# A nanobody against the archaeal UPF0235 protein E3J82_03340

## The starting design

The starting design is a 113-residue nanobody that lies across the strands of its target, UPF0235 protein E3J82_03340 from a Thorarchaeota archaeon. All structures and binding effects here are computed predictions and may be mistaken.

Target sequence: MCPTYMSKMVVEDTADGVLLRVVVKPKSRTRTFIAEIGVESVNLNLRAPAREGKANAELLKRVAKLLKLSTADVVLVSGSKSRDKTLLIRGVMADRVLGALQAVKNNK

Starting nanobody: DVQLQASGGGSVQAGGSLRLSCVASQNITDNQMSGWYRQVPGSQRERVALIVGDYILYAGSVEGRFTISRDNAKNSIYLQMNNLKPEDSAVYYCRARFGRYYWGQGTQVTVSS

This is the structural model for those sequences.
């Protein structure tokens, strides 16, 4: 029976940075950026439409701003045409990413 | 739910090669973060290789010797292990994310000097 401790991973530390799993809702009218911090992904509301590039650009910019990083430090590594996306966030550890997400969600 | 079936382990002399395979019961796409992990008795499971989209990461101890790959048509991920060393001996597990993470059963790799 394999351990399931890692099945609860919205973030994962790597040698290159933190992998973050997100599910986006484009064209959202809500002000709330972080809809939910789940076991398997962070659900995010974006204002931009799901047209190629626009929602992705907003996603990278808002995640970078939330973490006080340059947009160049937030890389979309998969899911460019999917609502289910994986980001690589350079220069931080998983604990900081989770803490920042939780702090922002709690202030809304 | 999702089942992962790992295979390809065995015994080999140092310097030899093995190829591990992991077949998923659901379609694997570039969006399914997948990887290989290994564990020796008494230690925590450690990441050996990870693939998601075009992003690939290896543990420093295996870089240049191991290659992870994905074949979406066969719902499979692979680990080609070349120039094997005794310290590579472990139980190897595949892992893939389909909403949550799923683990395959282990396959034993034993490398003798």

Numbering runs sequentially along each chain, without an antibody scheme. Of the binder's three loops, CDR1 reaches target Ser78 and Leu19, CDR2 covers target Asp16, Leu19, Val77 and Leu88, and CDR3 meets target Arg21 and Glu40. Binder Arg47 and Arg95 form salt bridges with target Glu12.

Each variant is made from, and compared with, the best design so far, called the reference. Substitutions are always in the binder.

## The loops against the target's strands

What follows from Met33→Trp with Arg97→Trp? In CDR1, Met33 rests on target Leu19. In CDR3, Arg97 touches target Glu40 and Arg21, whose positive charge it shares.

Prediction: The variant is predicted to bind more tightly and becomes the reference. Trp33 spreads over target Val11, Glu12, Leu19, Leu20 and Arg21 and hydrogen-bonds to Thr86. Trp97 lies against target Met9, Arg21 and Glu40. Broader packing and relief of charge repulsion may both contribute.

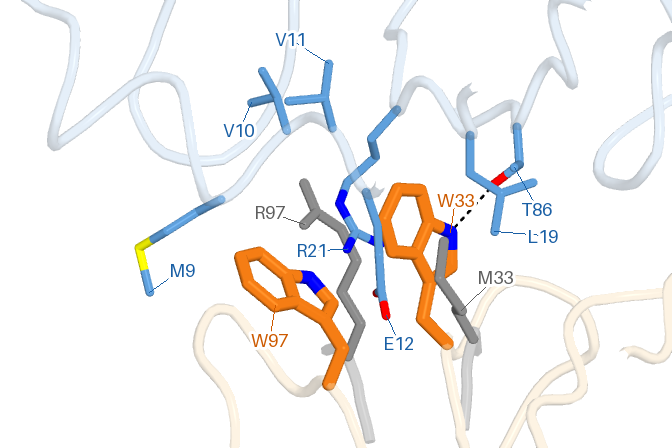
Met33→Trp and Arg97→Trp near target Leu19, Arg21 and Thr86, with old side chains gray, new ones orange and target residues blue. Throughout, dashed lines are the polar contacts of just the one model drawn; the description keeps to bonds found in a majority of the models.

How does Trp33→Ile with Tyr55→Val fare? Trp33 has the contacts just described, while Tyr55 in CDR2 hydrogen-bonds to target Thr14 and Asp16 and covers Leu19, Val77 and Leu88.

Prediction: The predicted effect is strongly negative, and no reliable binding arrangement emerges. Both replacements are smaller and lack hydrogen-bonding side chains, so either could be responsible.

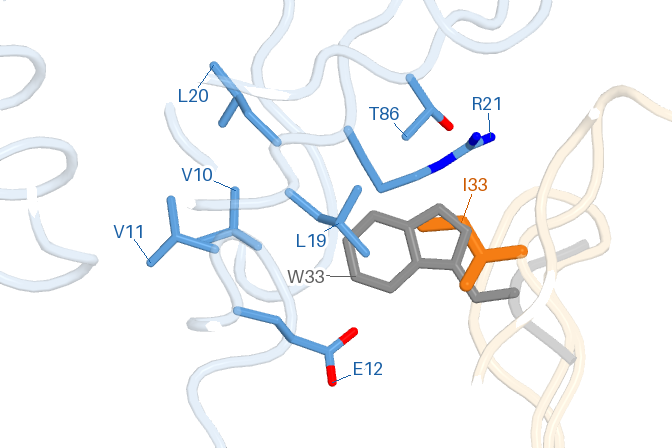
Trp33→Ile near target Glu12, Leu19, Arg21 and Thr86.

What about Val52→Ile with Leu57→Phe? These CDR2 residues touch target Thr86 and Thr14, respectively.

Prediction: Binding is predicted to be much weaker, and the model cannot place the nanobody with confidence. Added bulk may crowd the strands, though this pair does not show where.

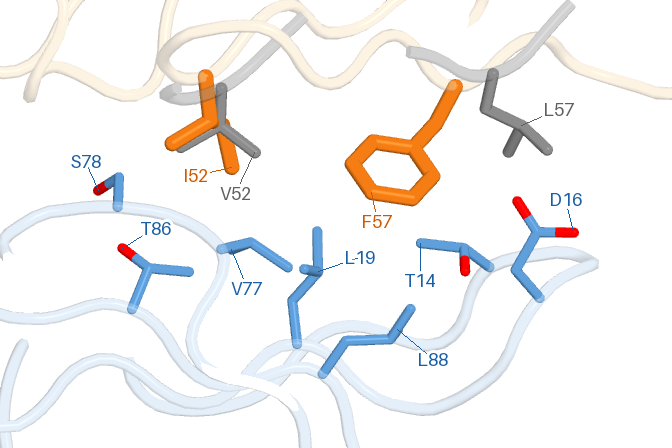
Val52→Ile and Leu57→Phe near target Thr14, Leu19 and Thr86.

What happens with Leu57→Ile and Tyr101→Trp? Leu57 sits against target Thr14, and Tyr101 in CDR3 hydrogen-bonds to target Glu12.

Prediction: This variant is predicted to bind worse. Ile57 still touches Thr14, while Trp101 rests on target Met9 without the bond to Glu12. The larger ring may fit less well, but the branching of Ile57 could also matter.

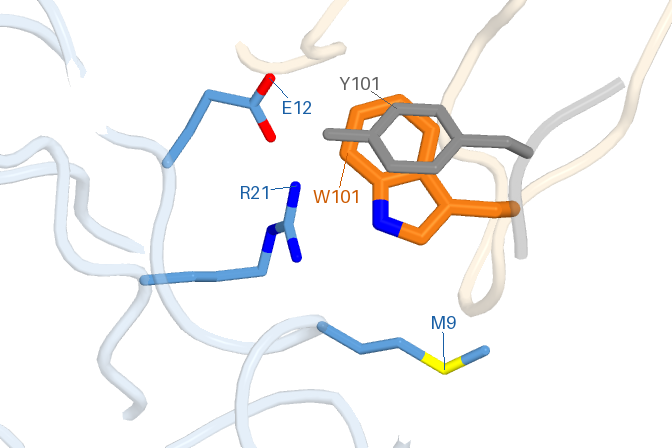
Tyr101→Trp near target Met9, Glu12 and Arg21.

What does Ser34→Asp do? This CDR1 serine has no consistent contact with the target.

Prediction: The predicted effect is positive, and Asp34 joins the reference. It forms a salt bridge with target Arg21, which probably outweighs its closeness to the similarly charged target Glu12. Next door, binder Trp33 loses contact with target Val11, Leu19 and Leu20.

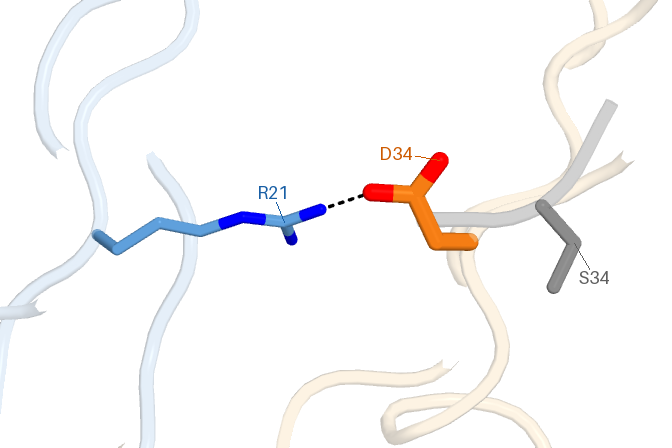
Ser34→Asp beside target Arg21.

## CDR3 around target Arg21 and Glu40

How does Val52→Ser with Trp97→Ile compare? Val52 touches target Thr86. Trp97 now nestles among target Arg21, Val22, Val23, Ser41 and Asp84 and hydrogen-bonds to the backbone of Glu40.

Prediction: The pair is predicted to bind far more weakly, with no dependable placement. Serine offers less nonpolar surface, and isoleucine has neither the ring nor its hydrogen-bond donor. Either loss could matter.

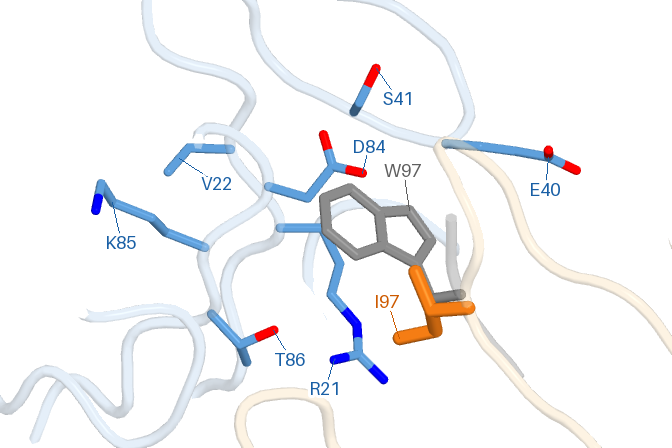
Trp97→Ile near target Arg21, Glu40 and Asp84, with the variant laid onto the earlier design's pose.

Consider Val52→Ile with Trp97→Arg, again changing the residues on target Thr86 and beside target Arg21. What is expected?

Prediction: Much worse binding is predicted. Ile52 only grazes the target. Arg97 keeps the Glu40 backbone bond and forms a salt bridge with target Asp84, but it leaves Val22 and Val23 and brings positive charge close to Arg21. Repulsion and thinner packing are plausible causes, though the substitutions cannot be separated.

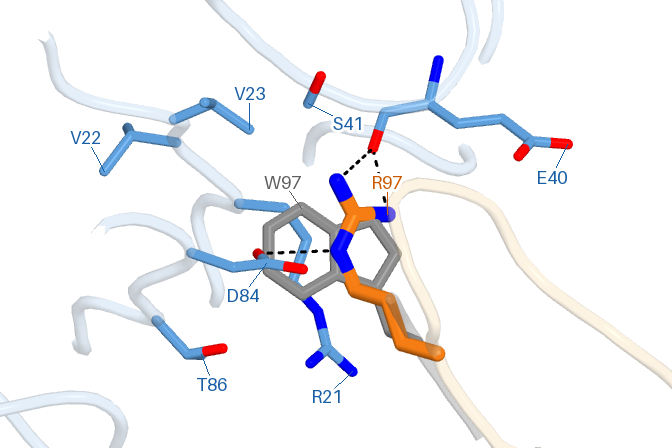
Trp97→Arg near target Arg21, Val23, Glu40 and Asp84.

What does Trp97→Tyr do alone, exchanging the ring that spans target Arg21 to Asp84 for another aromatic?

Prediction: The predicted effect is negative and large. Tyr97 touches target Arg21 and hydrogen-bonds to Ser41, but loses Val22, Val23, Asp84 and the Glu40 backbone bond. A single ring apparently cannot fill the site as tryptophan does.

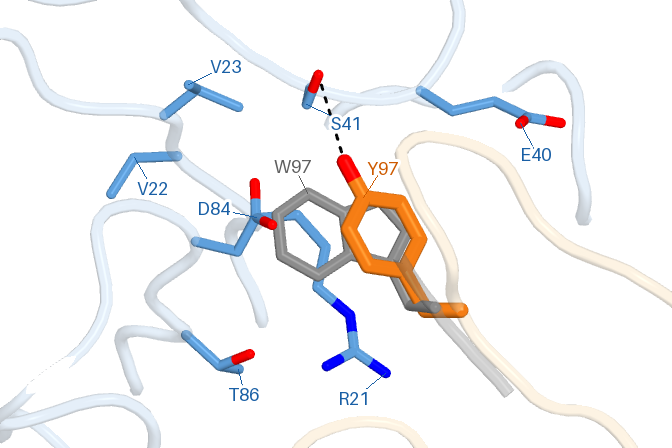
Trp97→Tyr near target Arg21, Glu40 and Ser41.

And Trp97→Phe, in the same site beside target Arg21?

Prediction: It is predicted to bind more weakly, though the drop is smaller than with tyrosine. Phe97 touches target Arg21, Glu40 and Ser41 but lacks the backbone bond and the reach to the valines. Tryptophan's size and ring NH both seem useful. The contacts do not clearly explain why tyrosine fares worse.

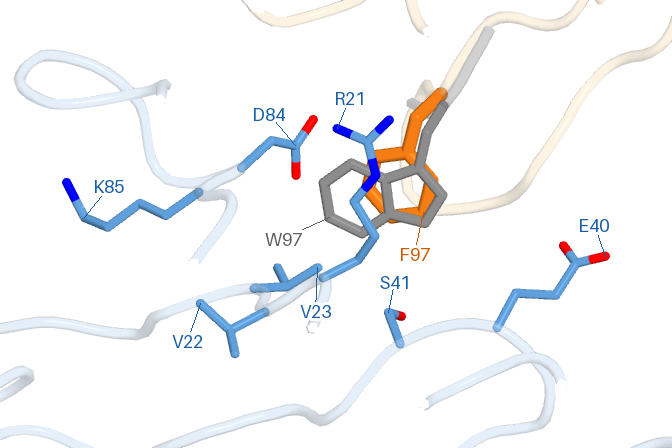
Trp97→Phe near target Arg21, Val22, Val23 and Glu40.

What follows from Phe98→Arg with Tyr101→Phe? Phe98 only brushes target Asp84. Tyr101 lies against target Met9, Arg21 and Glu40, with hydrogen bonds to each.

Prediction: The variant is predicted to bind better, and both substitutions are carried forward. Phe101 keeps the packing and its backbone bond to Glu40, but loses the other hydrogen bonds. Arg98 hardly meets Asp84, while binder Trp97 gains target Lys85. Arginine may suit the acidic surroundings, but the contacts offer no clear explanation.

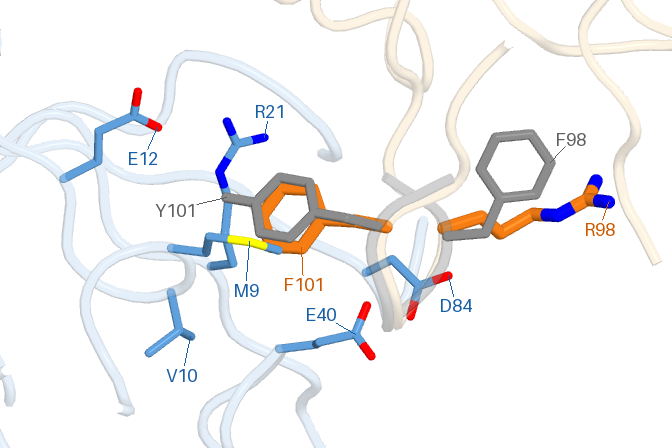
Tyr101→Phe and Phe98→Arg near target Met9, Arg21, Glu40 and Asp84.

How does Trp97→Asp with Gly99→Ile fare? Trp97 fills its site beside target Arg21, and Gly99 skims target Val23, Glu40, Ser41 and Asp84.

Prediction: Far weaker binding is predicted, and the nanobody shifts. Asp97 forms a salt bridge with target Arg21 while binder Asp34 loses its own, and Ile99 touches target Glu40. The new charge pair probably cannot replace the ring's packing, and losing glycine may also strain the loop.

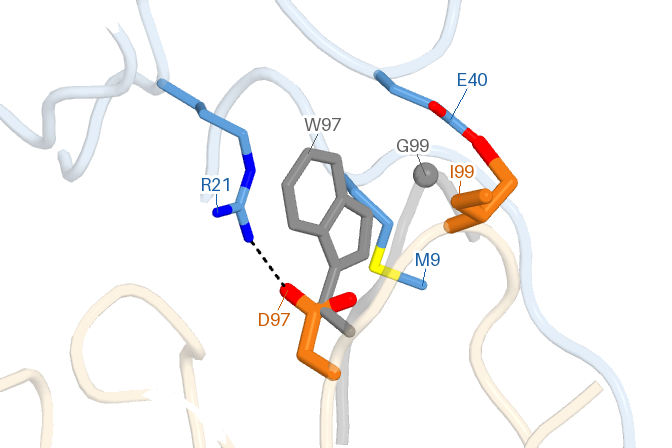
Trp97→Asp and Gly99→Ile near target Met9, Arg21 and Glu40, with the old binder laid onto the new pose.

What about Leu57→Phe with Phe101→Tyr? Leu57 touches target Thr14 and Ala15, and Phe101 covers target Met9, Arg21 and Glu40.

Prediction: Predicted binding is essentially unchanged, and the reference stays. Phe57 keeps Thr14, and Tyr101 regains hydrogen bonds to Arg21 and the Met9 backbone. Unless the effects cancel, the hydroxyl matters little. Phe57 also looks tolerable, which casts suspicion on Ile52 in their earlier pairing.

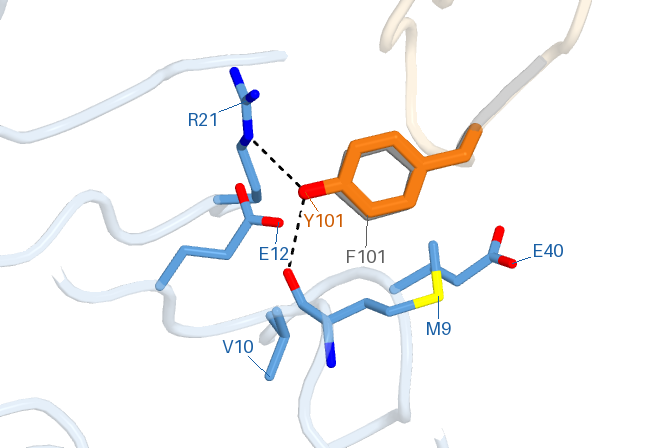
Phe101→Tyr near target Met9, Arg21 and Glu40.

What happens with Asn31→Lys and Phe101→Asn? In CDR1, the backbone of Asn31 hydrogen-bonds to target Ser78, while the ring of Phe101 lies on target Met9, Arg21 and Glu40.

Prediction: The predicted effect is negative. Lys31 preserves the backbone bond. Asn101 adds a hydrogen bond to Glu40 but leaves Met9 and Arg21. Lost ring packing is a likely cause, although Lys31 may contribute.

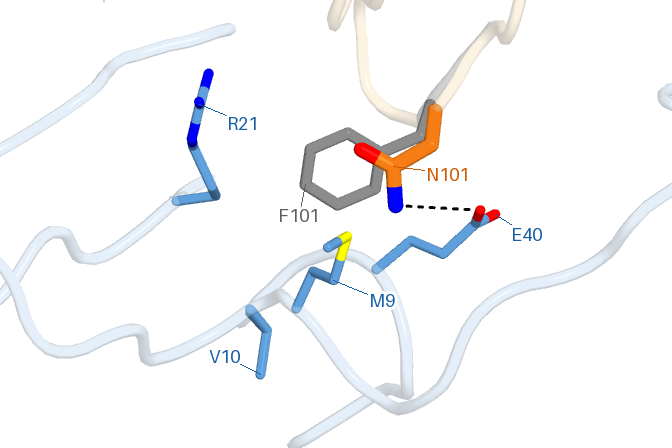
Phe101→Asn near target Met9, Arg21 and Glu40.

How does Trp97→Arg with Phe101→Tyr compare? Both existing rings lie against target Arg21 and hydrogen-bond to Glu40, Phe101 through its backbone.

Prediction: The variant is predicted to bind much more weakly, in a shifted position. Arg97 sits close to the like charge of target Arg21, Tyr101 keeps only target Met9, and binder Asp34 loses its salt bridge. Since Tyr101 appeared in a neutral variant, Arg97 is the likelier cause.

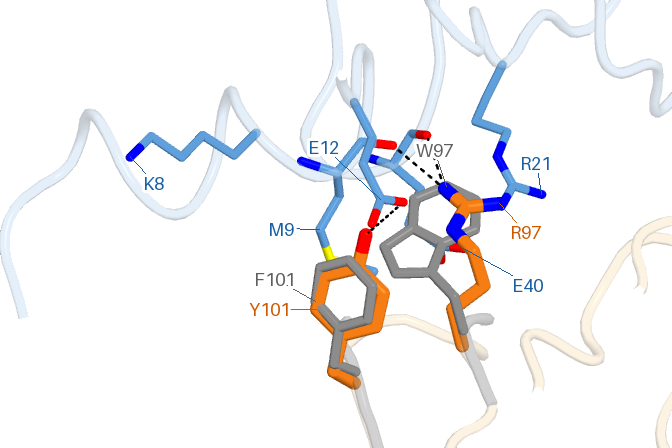
Trp97→Arg and Phe101→Tyr near target Met9, Arg21 and Glu40, with the old binder laid onto the new pose.

## CDR2 around target Val77 and Ser78

What does Gly53→Ile do? This CDR2 glycine makes only glancing contact with target Val77 and Ser78.

Prediction: The predicted effect is strongly negative. Ile53 presses on Ser78, but binder Val52 loses target Thr86, and binder Tyr55 loses its bond to target Thr14 and its packing against Asp16. A branched side chain here seems to displace its neighbours.

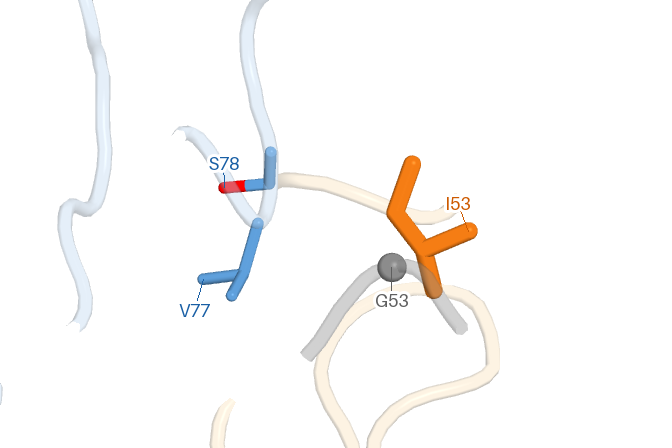
Gly53→Ile beside target Val77 and Ser78.

What follows from Tyr55→Glu with Gly99→Glu? Tyr55 hydrogen-bonds to target Thr14 and Asp16 and covers Leu19, Val77 and Leu88. Gly99 passes lightly over target Glu40 and Asp84.

Prediction: This pair is predicted to bind far worse, and no trustworthy complex forms in the model. Both substitutions would put negative charge near acidic target residues, and Glu55 also removes the ring from a nonpolar patch. Their shares are unknown.

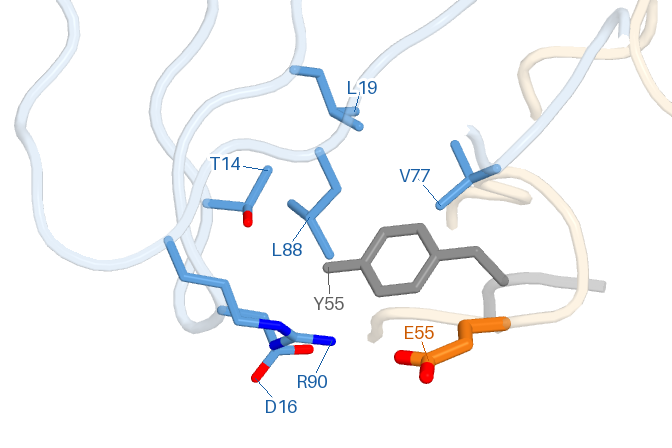
Tyr55→Glu near target Asp16, Leu19, Val77 and Leu88, with the variant laid onto the earlier design's pose.

How does Gly53→Val with Tyr55→Trp fare? Gly53 skims target Val77 and Ser78, next to the patch where Tyr55 bonds to target Thr14 and Asp16.

Prediction: Weaker binding is predicted. Trp55 keeps the packing and the Asp16 bond, but not the bond to Thr14. Val53 touches Ser78, and binder Val52 again loses target Thr86. Crowding at position 53 would fit the isoleucine result, though Trp55 may share the cost.

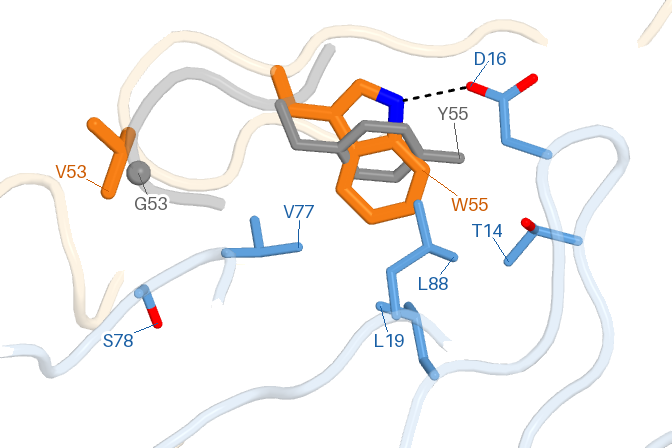
Tyr55→Trp and Gly53→Val near target Thr14, Asp16, Val77 and Ser78.

## The resulting complex

The best design carries Met33→Trp, Ser34→Asp, Arg97→Trp, Phe98→Arg and Tyr101→Phe. It is predicted to bind far more tightly than the starting design, and its interface is modelled with confidence.

Final nanobody: DVQLQASGGGSVQAGGSLRLSCVASQNITDNQWDGWYRQVPGSQRERVALIVGDYILYAGSVEGRFTISRDNAKNSIYLQMNNLKPEDSAVYYCRAWRGRFYWGQGTQVTVSS

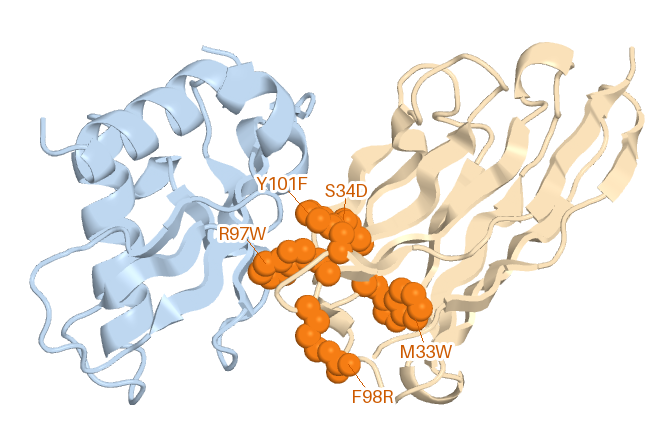
The whole final complex, with the target pale blue, the binder pale orange and side chains that differ from the start as orange spheres.

## What this target wants from a binder

The predictions favor surrounding target Arg21 with aromatic rings and an opposite charge. Binder position 97 has the clearest preference, for tryptophan, which reaches target Val22 and Val23 and bonds to the Glu40 backbone. Aspartate at 34 supplies the salt bridge, and phenylalanine or tyrosine at 101 covers target Met9, Arg21 and Glu40. Trp33 and Arg98 belong to favorable pairs, but their individual value is unresolved.

In CDR2, the predictions favor keeping Tyr55 on the patch of target Leu19, Val77 and Leu88, with glycine at 53 and valine at 52. Position 57 seems to accept leucine or phenylalanine. Binder Arg47 and Arg95 pair with target Glu12 in both the starting and final designs, though neither is varied.

The predictions argue against smaller rings or charged residues at 97 and against branched bulk at 53. Less certainly, since the evidence comes from paired substitutions, they also disfavor changing Val52, replacing Gly99 or giving up the rings at 55 and 101.